Scientist: What is the target, and where does the binder sit?

Colleague: It is a universal stress protein from Streptomyces. The site spans loops and helical stretches, with exposed hydrophobic side chains near a glutamate. Every structure and outcome here is a computer prediction rather than an experimental measurement.

Scientist: The target sequence is: MQNERKARRGRVVVGVDGEKGSTAVLQRAAEEARRRDATLVAVMVWSPFGGEYVERMFPCPELSASQEALARDTLDAQCERASLPNDVPVEQRVAKGVPGPVLTSLARGAEDLLVVGRKRRQVLRWLRHTVDKYCLQNAASRVLVVTAP

The starting design, a 90-residue minibinder, is: MKKYQLKLLKRVLKEYAEKAKNGEPIRSKNLVIYLKVALEQLEADGFDPETVKEFKKAIKKYAKAVEKGELTEKELLELAKIVEKFLKEL

Predicted starting complex, target first:
């Protein structure tokens, strides 16, 4: 008798930002998910144009819908371009908010892995508010930072 | 101001222009707010000052047309063209 233990599968949560290096980050995350026998959760976070305050106070449904649709289309395209393996379960999620907080909130389990990208030149520009720095400082899970070409 | 944000703004401006042409309702007053936010961010990010000035004038023209309840297709298309100029700087 063989038990499939849902906690042991965990999740590999990967942040996708739609930049050129996204496919490399996705591919590395899929490799980790396969090795861990985990589900890959590919997440694209979109931030309300003008910020959450402006969106709440001055709703523009066409802009909000376009932002979400573009995020979904971008995520779908990046997953296709990454040619992800068929033997890894993949969930795609589009979430509204600020990337760091959203990503760390999704990867909260002890067996979860949070994967984020970092551009090579970004190392020289570390003074900025970057998603990888936020995740390293705040994630409850382990964090893998993938330097994209 | 990110490249994808400018692409989204251009898409919405074109969508609103098409709706205005067809007599469909649009949230023109709220869009003016988003255009002003974009103007502030573009100016702060150091985009071409002449293009920023052109955008500011076009926003004022659009806002005035909205206030008067006038058809706005022309103004929306003009704004979209200026957003394309910003996209070419990236």
């Amino acid at each position: 008798m063989q038990n499939e233990r849902k906690a042991r599968r965990g999740r590999v949560v990967v942040g996708v930002d739609g930049e050129k290096g996204s496919t490399a980050v996705l591919q590395r995350a899929a490799e980790e998910a396969r090795r861990r026998d985990a589900t890959l959760v590919a997440v694209m976070v979109w931030s309300p144009f003008g910020g959450e305050y402006v969106e709440r106070m001055f709703p523009c449904p066409e802009l909000s819908a376009s932002q979400e649709a573009l995020a979904r289309d971008t995520l779908d395209a990046q997953c296709e371009r990454a040619s992800l393996p068929n033997d890894v379960p993949v969930e795609q999620r589009v979430a509204k908010g600020v990337p760091g907080p959203v990503l760390t909130s999704l990867a909260r389990g002890a067996e979860d892995l949070l994967v984020v990208g970092r551009k090579r030149r970004q190392v020289l520009r570390w003074l900025r508010h970057t998603v990888d720095k936020y995740c390293l400082q705040n994630a409850a899970s382990r964090v893998l930072v993938v330097t994209a070409p | 101001m990110k490249k994808y944000q400018l692409k989204l703004l251009k898409r919405v401006l074109k969508e609103y222009a098409e709706k205005a042409k067809n007599g469909e309702p649009i949230r023109s007053k709220n869009l003016v707010i988003y255009l002003k936010v974009a103007l502030e961010q573009l100016e702060a990010d150091g985009f071409d000052p002449e293009t920023v000035k052109e955008f500011k004038k076009a926003i004022k023209k659009y806002a005035k047309a909205v206030e008067k309840g006038e058809l706005t297709e022309k103004e929306l298309l003009e704004l979209a063209k200026i957003v394309e100029k910003f996209l070419k700087e990236l």

Each candidate is compared with the template, the best design so far. What does the mutation p.Tyr34Phe do?

Colleague: The binder's Tyr34, in helix 2, packs against target Phe49, Val54, Cys60 and Leu63 and hydrogen-bonds to the Phe58 backbone. The candidate underperforms in silico, with no reliable pose. Phenylalanine lacks only the hydroxyl, which suggests that group anchors the ring.

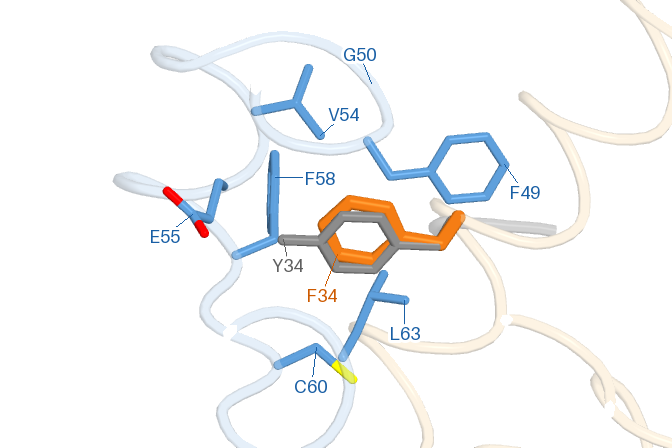
p.Tyr34Phe near target Phe49, Val54 and Phe58, with the old side chain gray, the new one orange and target residues blue. In every panel, a dashed line is a polar contact in that particular model; the text counts only contacts that most of the models share.

Scientist: What about p.Leu8Phe?

Colleague: Leu8, in binder helix 1, rests against target Ser66, Gln67 and Leu70. Predicted affinity is lower, and the binder's placement becomes uncertain. A rigid ring may fit poorly against that target helix.

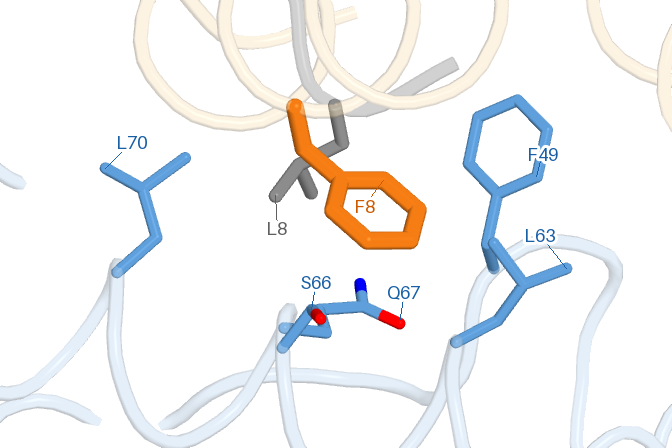
p.Leu8Phe beside target Ser66, Gln67 and Leu70.

Scientist: And p.Leu8Phe/p.Arg27Asn/p.Asn30His?

Colleague: Besides Leu8, this replaces the binder's loop residue Arg27, which touches target Pro61, and its helix 2 Asn30, which contacts target Phe58 and Pro59 and hydrogen-bonds to the Pro59 backbone. It scores below the template, without a dependable pose. Phe8 alone does likewise, so the other mutations cannot be judged.

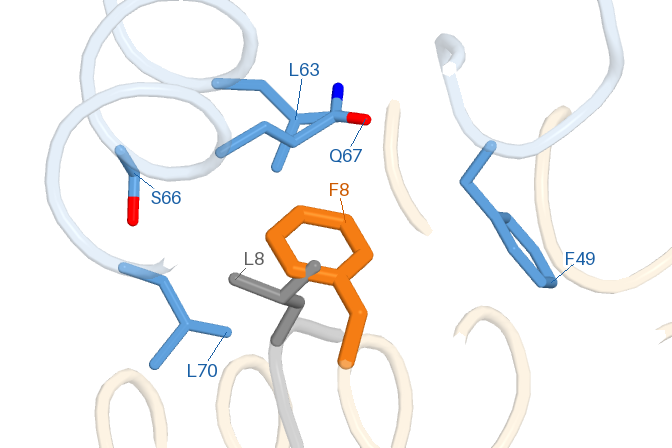
p.Leu8Phe in the combined candidate, near target Ser66, Gln67 and Leu70.

Scientist: How does p.Leu8His fare?

Colleague: Again the leucine lying on target Ser66, Gln67 and Leu70 goes. The swap is expected to hurt, and no clear binding mode emerges. A polar ring probably substitutes poorly for a branched hydrocarbon.

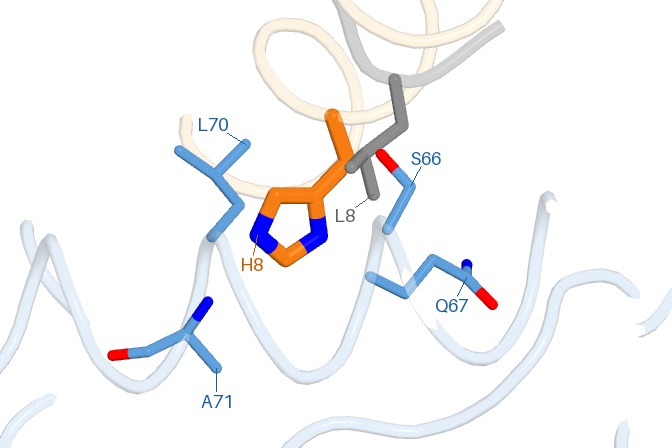
p.Leu8His beside target Ser66, Gln67 and Leu70.

Scientist: What happens with p.Ile33Leu?

Colleague: Ile33, in binder helix 2, leans on target Phe58. This is expected to be a weaker binder, and its docking is uncertain. The residues are isomers, so the position of the branch may matter.

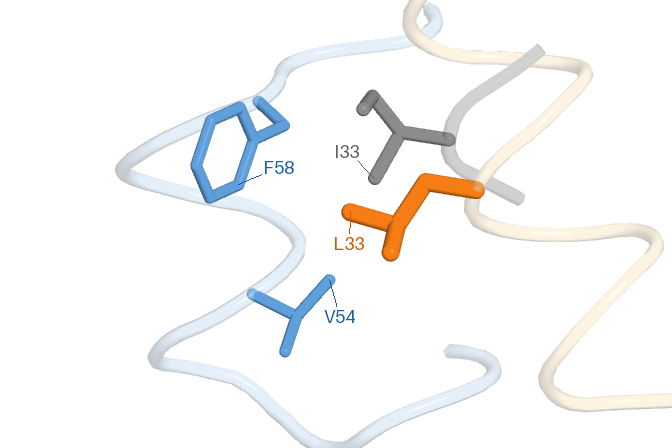
p.Ile33Leu near target Val54 and Phe58.

Scientist: And p.Arg27His?

Colleague: The binder's loop arginine touches target Pro61. The candidate outperforms in silico and becomes the template. His27 keeps that contact, perhaps because a compact ring suits proline. Binder Val12 now reaches target Glu62, although binder Glu15 also comes close to that like charge.

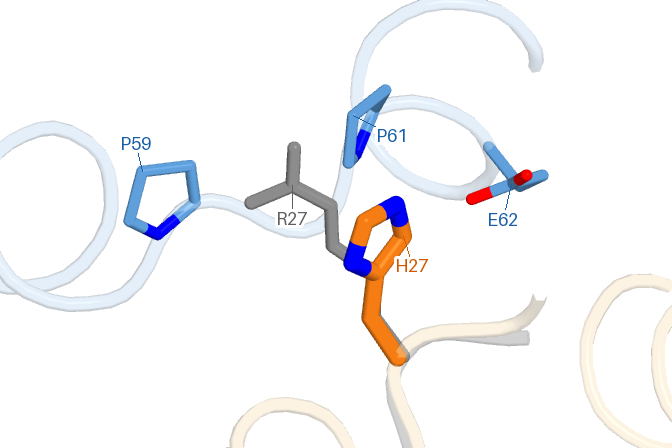
p.Arg27His near target Pro59, Pro61 and Glu62.

Scientist: What does p.Asn30Gln do?

Colleague: Binder Asn30 sits on target Phe58 and Pro59, bonding to the latter's backbone. Predicted affinity is far lower, with no trustworthy pose. The extra methylene may misplace the amide.

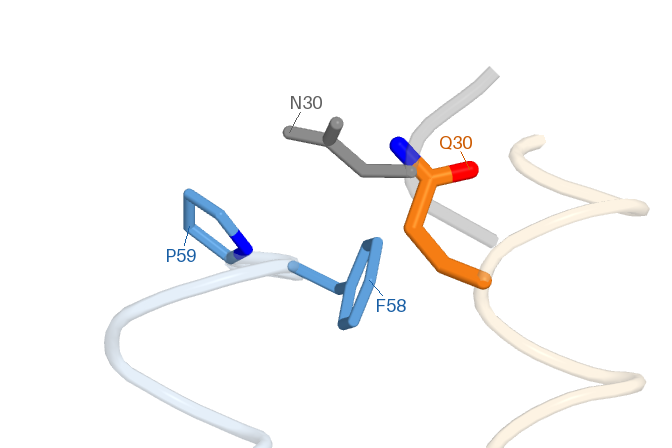
p.Asn30Gln beside target Phe58 and Pro59.

Scientist: And p.Asn30Asp?

Colleague: It replaces the same link to the target's Pro59 backbone. It scores far below the template and finds no settled placement. Aspartate matches asparagine's size but cannot donate a hydrogen bond to a backbone carbonyl, a likely cause.

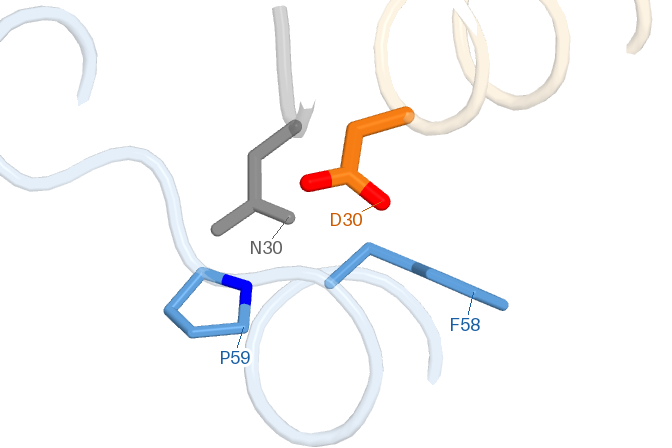
p.Asn30Asp beside target Phe58 and Pro59.

Scientist: What about p.Leu8Lys?

Colleague: Leu8 supplies the binder's packing along target Ser66, Gln67 and Leu70. Lysine is expected to hurt greatly, and the pose is unresolved. With both rings also underperforming, this spot seems to prefer an uncharged aliphatic side chain.

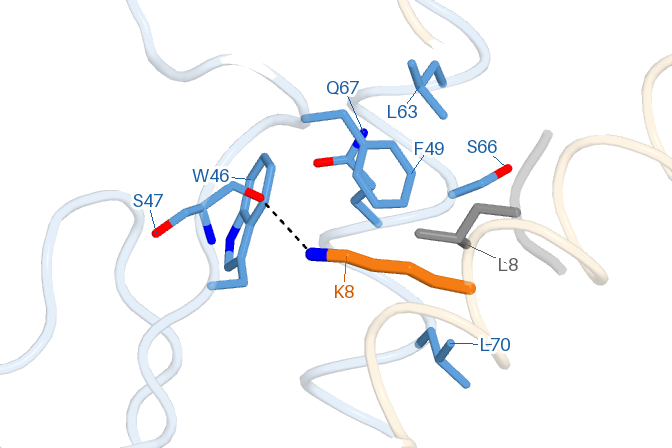
p.Leu8Lys near target Leu63, Ser66, Gln67 and Leu70.

Scientist: How about p.Lys3Leu?

Colleague: Lys3, in binder helix 1, has no lasting contact with the target. Predicted affinity is higher, so this becomes the template. Leu3 makes no steady contact either, though binder Leu9 now meets target Leu63. Any effect is presumably indirect.

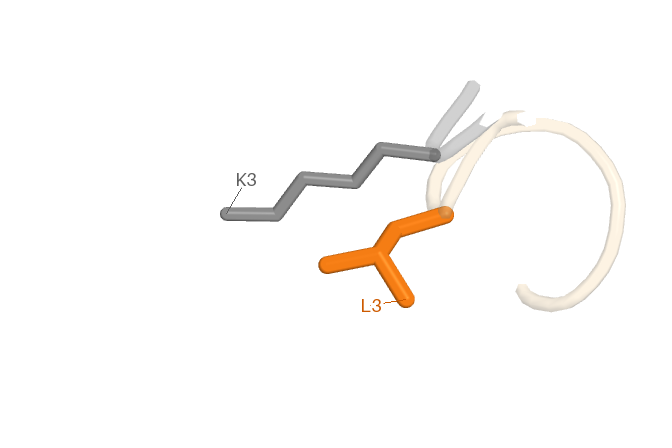
p.Lys3Leu, with no target residue close enough to be drawn.

Scientist: And p.Tyr16Phe/p.Asn30Gln/p.Ile33Pro?

Colleague: Tyr16, in binder helix 1, lies against target Cys60 and Glu62 and hydrogen-bonds to Glu62. Binder Asn30 and Ile33 hold the target's Phe58–Pro59 loop. The combination underperforms in silico. Phe16 only touches Glu62, Gln30 rests on Pro59 and Cys60 without the backbone bond, and Pro33 still meets Phe58. Lost hydrogen bonds or proline's strain on the helix could each contribute.

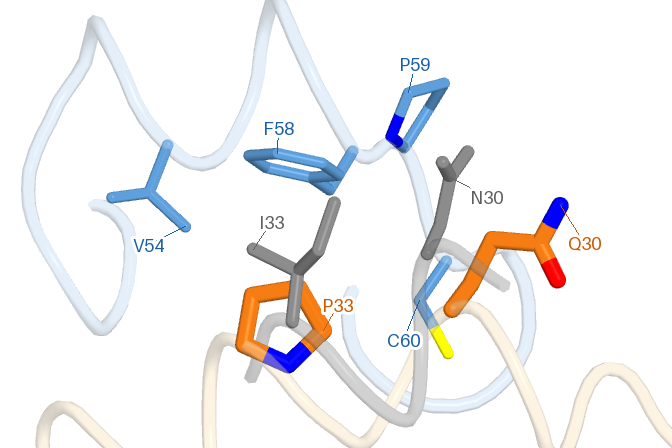
p.Asn30Gln/p.Ile33Pro near target Val54, Phe58, Pro59 and Cys60.

Scientist: What does p.Tyr16Phe do alone?

Colleague: It removes the hydroxyl from the binder ring that packs on target Cys60 and bonds to Glu62. The candidate scores below the template. The ring keeps its packing, but the bond disappears and the pose shifts: binder Tyr4 gains target Met44 and the Gln67 backbone, while binder Leu9 leaves target Leu63. The hydroxyl probably helps set the binder's position.

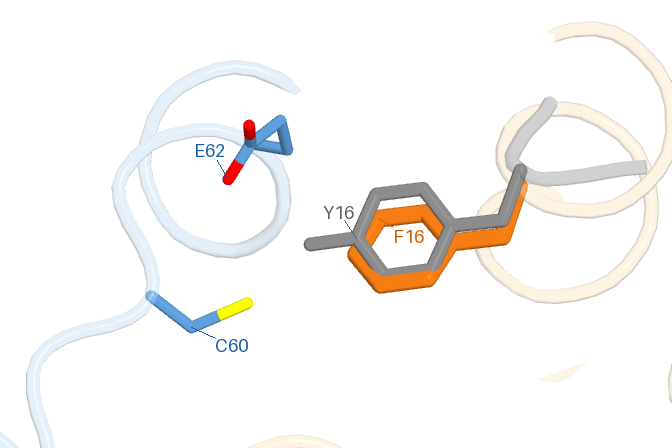
p.Tyr16Phe near target Cys60 and Glu62, with the old binder laid onto the new pose.

Scientist: And p.Val12Pro?

Colleague: Val12, within binder helix 1, touches target Glu62 and Leu63. A much weaker binder is expected. Pro12 keeps both contacts and adds target Ser66, but binder Met1 loses target Phe49. Proline lacks the backbone NH a helix needs, so distortion may outweigh the added contact.

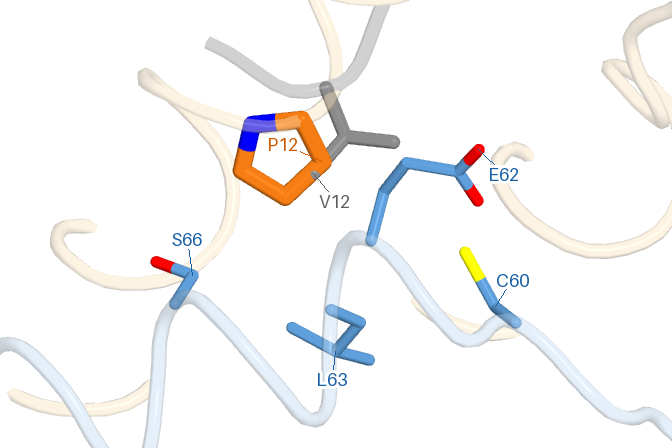
p.Val12Pro near target Glu62, Leu63 and Ser66.

Scientist: What about p.Tyr16Gln/p.Asn30Ser/p.Gln41Asn?

Colleague: Binder Tyr16 engages target Cys60 and Glu62, Asn30 holds target Phe58 and Pro59, and Gln41, in binder helix 2, grazes target Phe49. Together the mutations are expected to hurt. Gln16 still bonds to Glu62, Ser30 bonds to the Phe58 and Pro59 backbones, and Asn41 to the Phe49 backbone. Packing at position 16 and Asn30's packing on Pro59 are lost, so hydrogen bonds may not compensate, though no single mutation can be blamed.

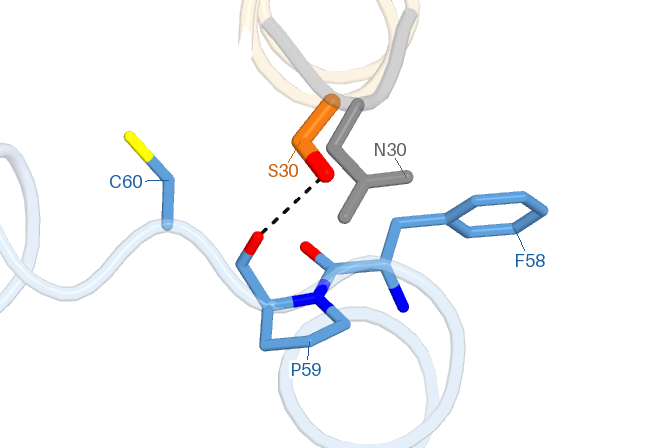
p.Asn30Ser near target Phe58, Pro59 and Cys60.

Scientist: And p.Tyr4Gln/p.Arg11Asn/p.Val37Met?

Colleague: In binder helix 1, Tyr4 touches target Leu70 and Arg11 brushes target Ser66. In helix 2, Val37 contacts target Phe49. This candidate scores above the template and replaces it. Gln4 keeps Leu70, Asn11 has no steady partner, and Met37 spans Phe49 and target Val54. Binder Tyr34 also gains a bond to the Val54 backbone. Methionine's reach plausibly suits that hydrophobic patch, but the credit cannot be divided.

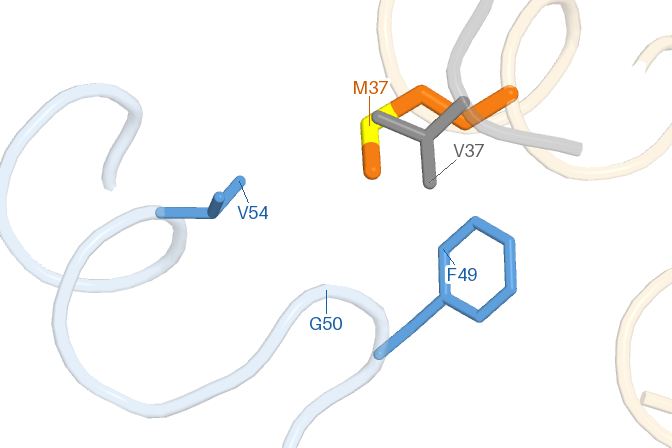
p.Val37Met near target Phe49, Gly50 and Val54.

Scientist: What does p.Tyr34Asn do?

Colleague: Binder Tyr34 now nestles among target Phe49, Val54, Phe58, Cys60 and Leu63, bonding to the Val54 and Phe58 backbones. Predicted affinity drops. Asn34 retains only the Phe58 bond, and binder Met37 slips off Phe49. Given the phenylalanine result, both ring and hydroxyl appear to matter.

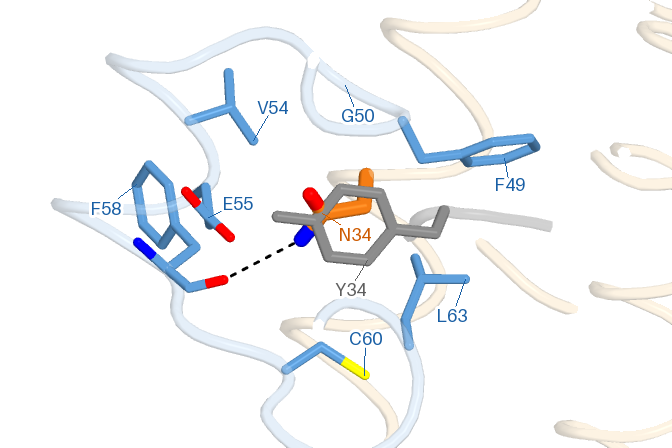
p.Tyr34Asn among target Phe49, Val54, Phe58, Cys60 and Leu63.

Scientist: How about p.Gln4Phe/p.Gln5Tyr/p.Tyr16Lys?

Colleague: Along binder helix 1, Gln4 touches target Leu70, Gln5 target Phe49, and Tyr16 target Cys60 and Glu62. The candidate underperforms in silico by a wide margin. Phe4 adds target Gln67 and Tyr5 keeps Phe49, but Lys16 hardly reaches Glu62 despite its opposite charge. Losing Tyr16 is a plausible cause, though it is not isolated here.

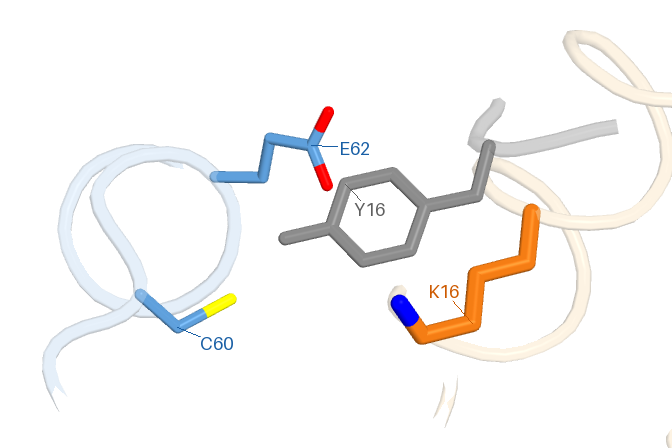
p.Tyr16Lys near target Cys60 and Glu62.

Scientist: Which design comes out best overall?

Colleague: The one carrying p.Lys3Leu/p.Tyr4Gln/p.Arg11Asn/p.Arg27His/p.Val37Met. Its modelled interface is confident, and its predicted affinity is far higher than the starting design's. Its sequence is: MKLQQLKLLKNVLKEYAEKAKNGEPIHSKNLVIYLKMALEQLEADGFDPETVKEFKKAIKKYAKAVEKGELTEKELLELAKIVEKFLKEL

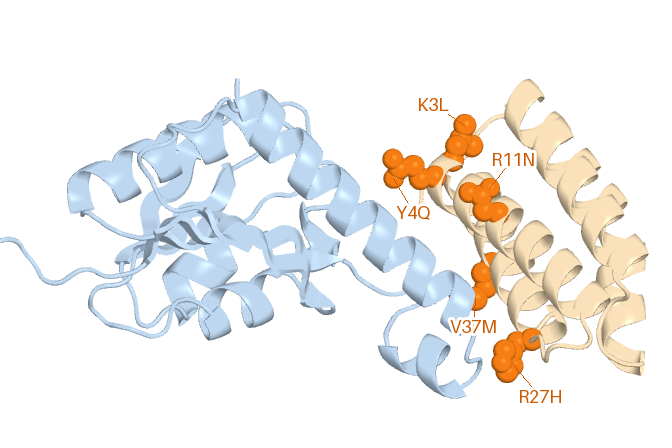
The final complex, with the target pale blue, the binder pale orange and side chains that differ from the start as orange spheres.

Scientist: So what does this target want from a binder?

Colleague: The predictions favor hydrophobic packing held in place by hydrogen bonds. On binder helix 2, that means tyrosine at 34 to fill the patch around target Phe49 and Val54 and bond to its backbone, asparagine at 30 for the target's Pro59 backbone, and isoleucine at 33 against target Phe58. Methionine at 37 may extend that packing.

On binder helix 1, they favor leucine at 8 against target Ser66, Gln67 and Leu70, valine at 12 on target Leu63, and tyrosine at 16 bonding to target Glu62. Binder Lys19 also forms a salt bridge with that glutamate, though it is never varied.

They argue against rings or a positive charge at binder position 8, a longer or acidic residue at 30, proline within the helices, and replacing either anchoring tyrosine. The predicted gains come from changes around these anchors that leave them intact.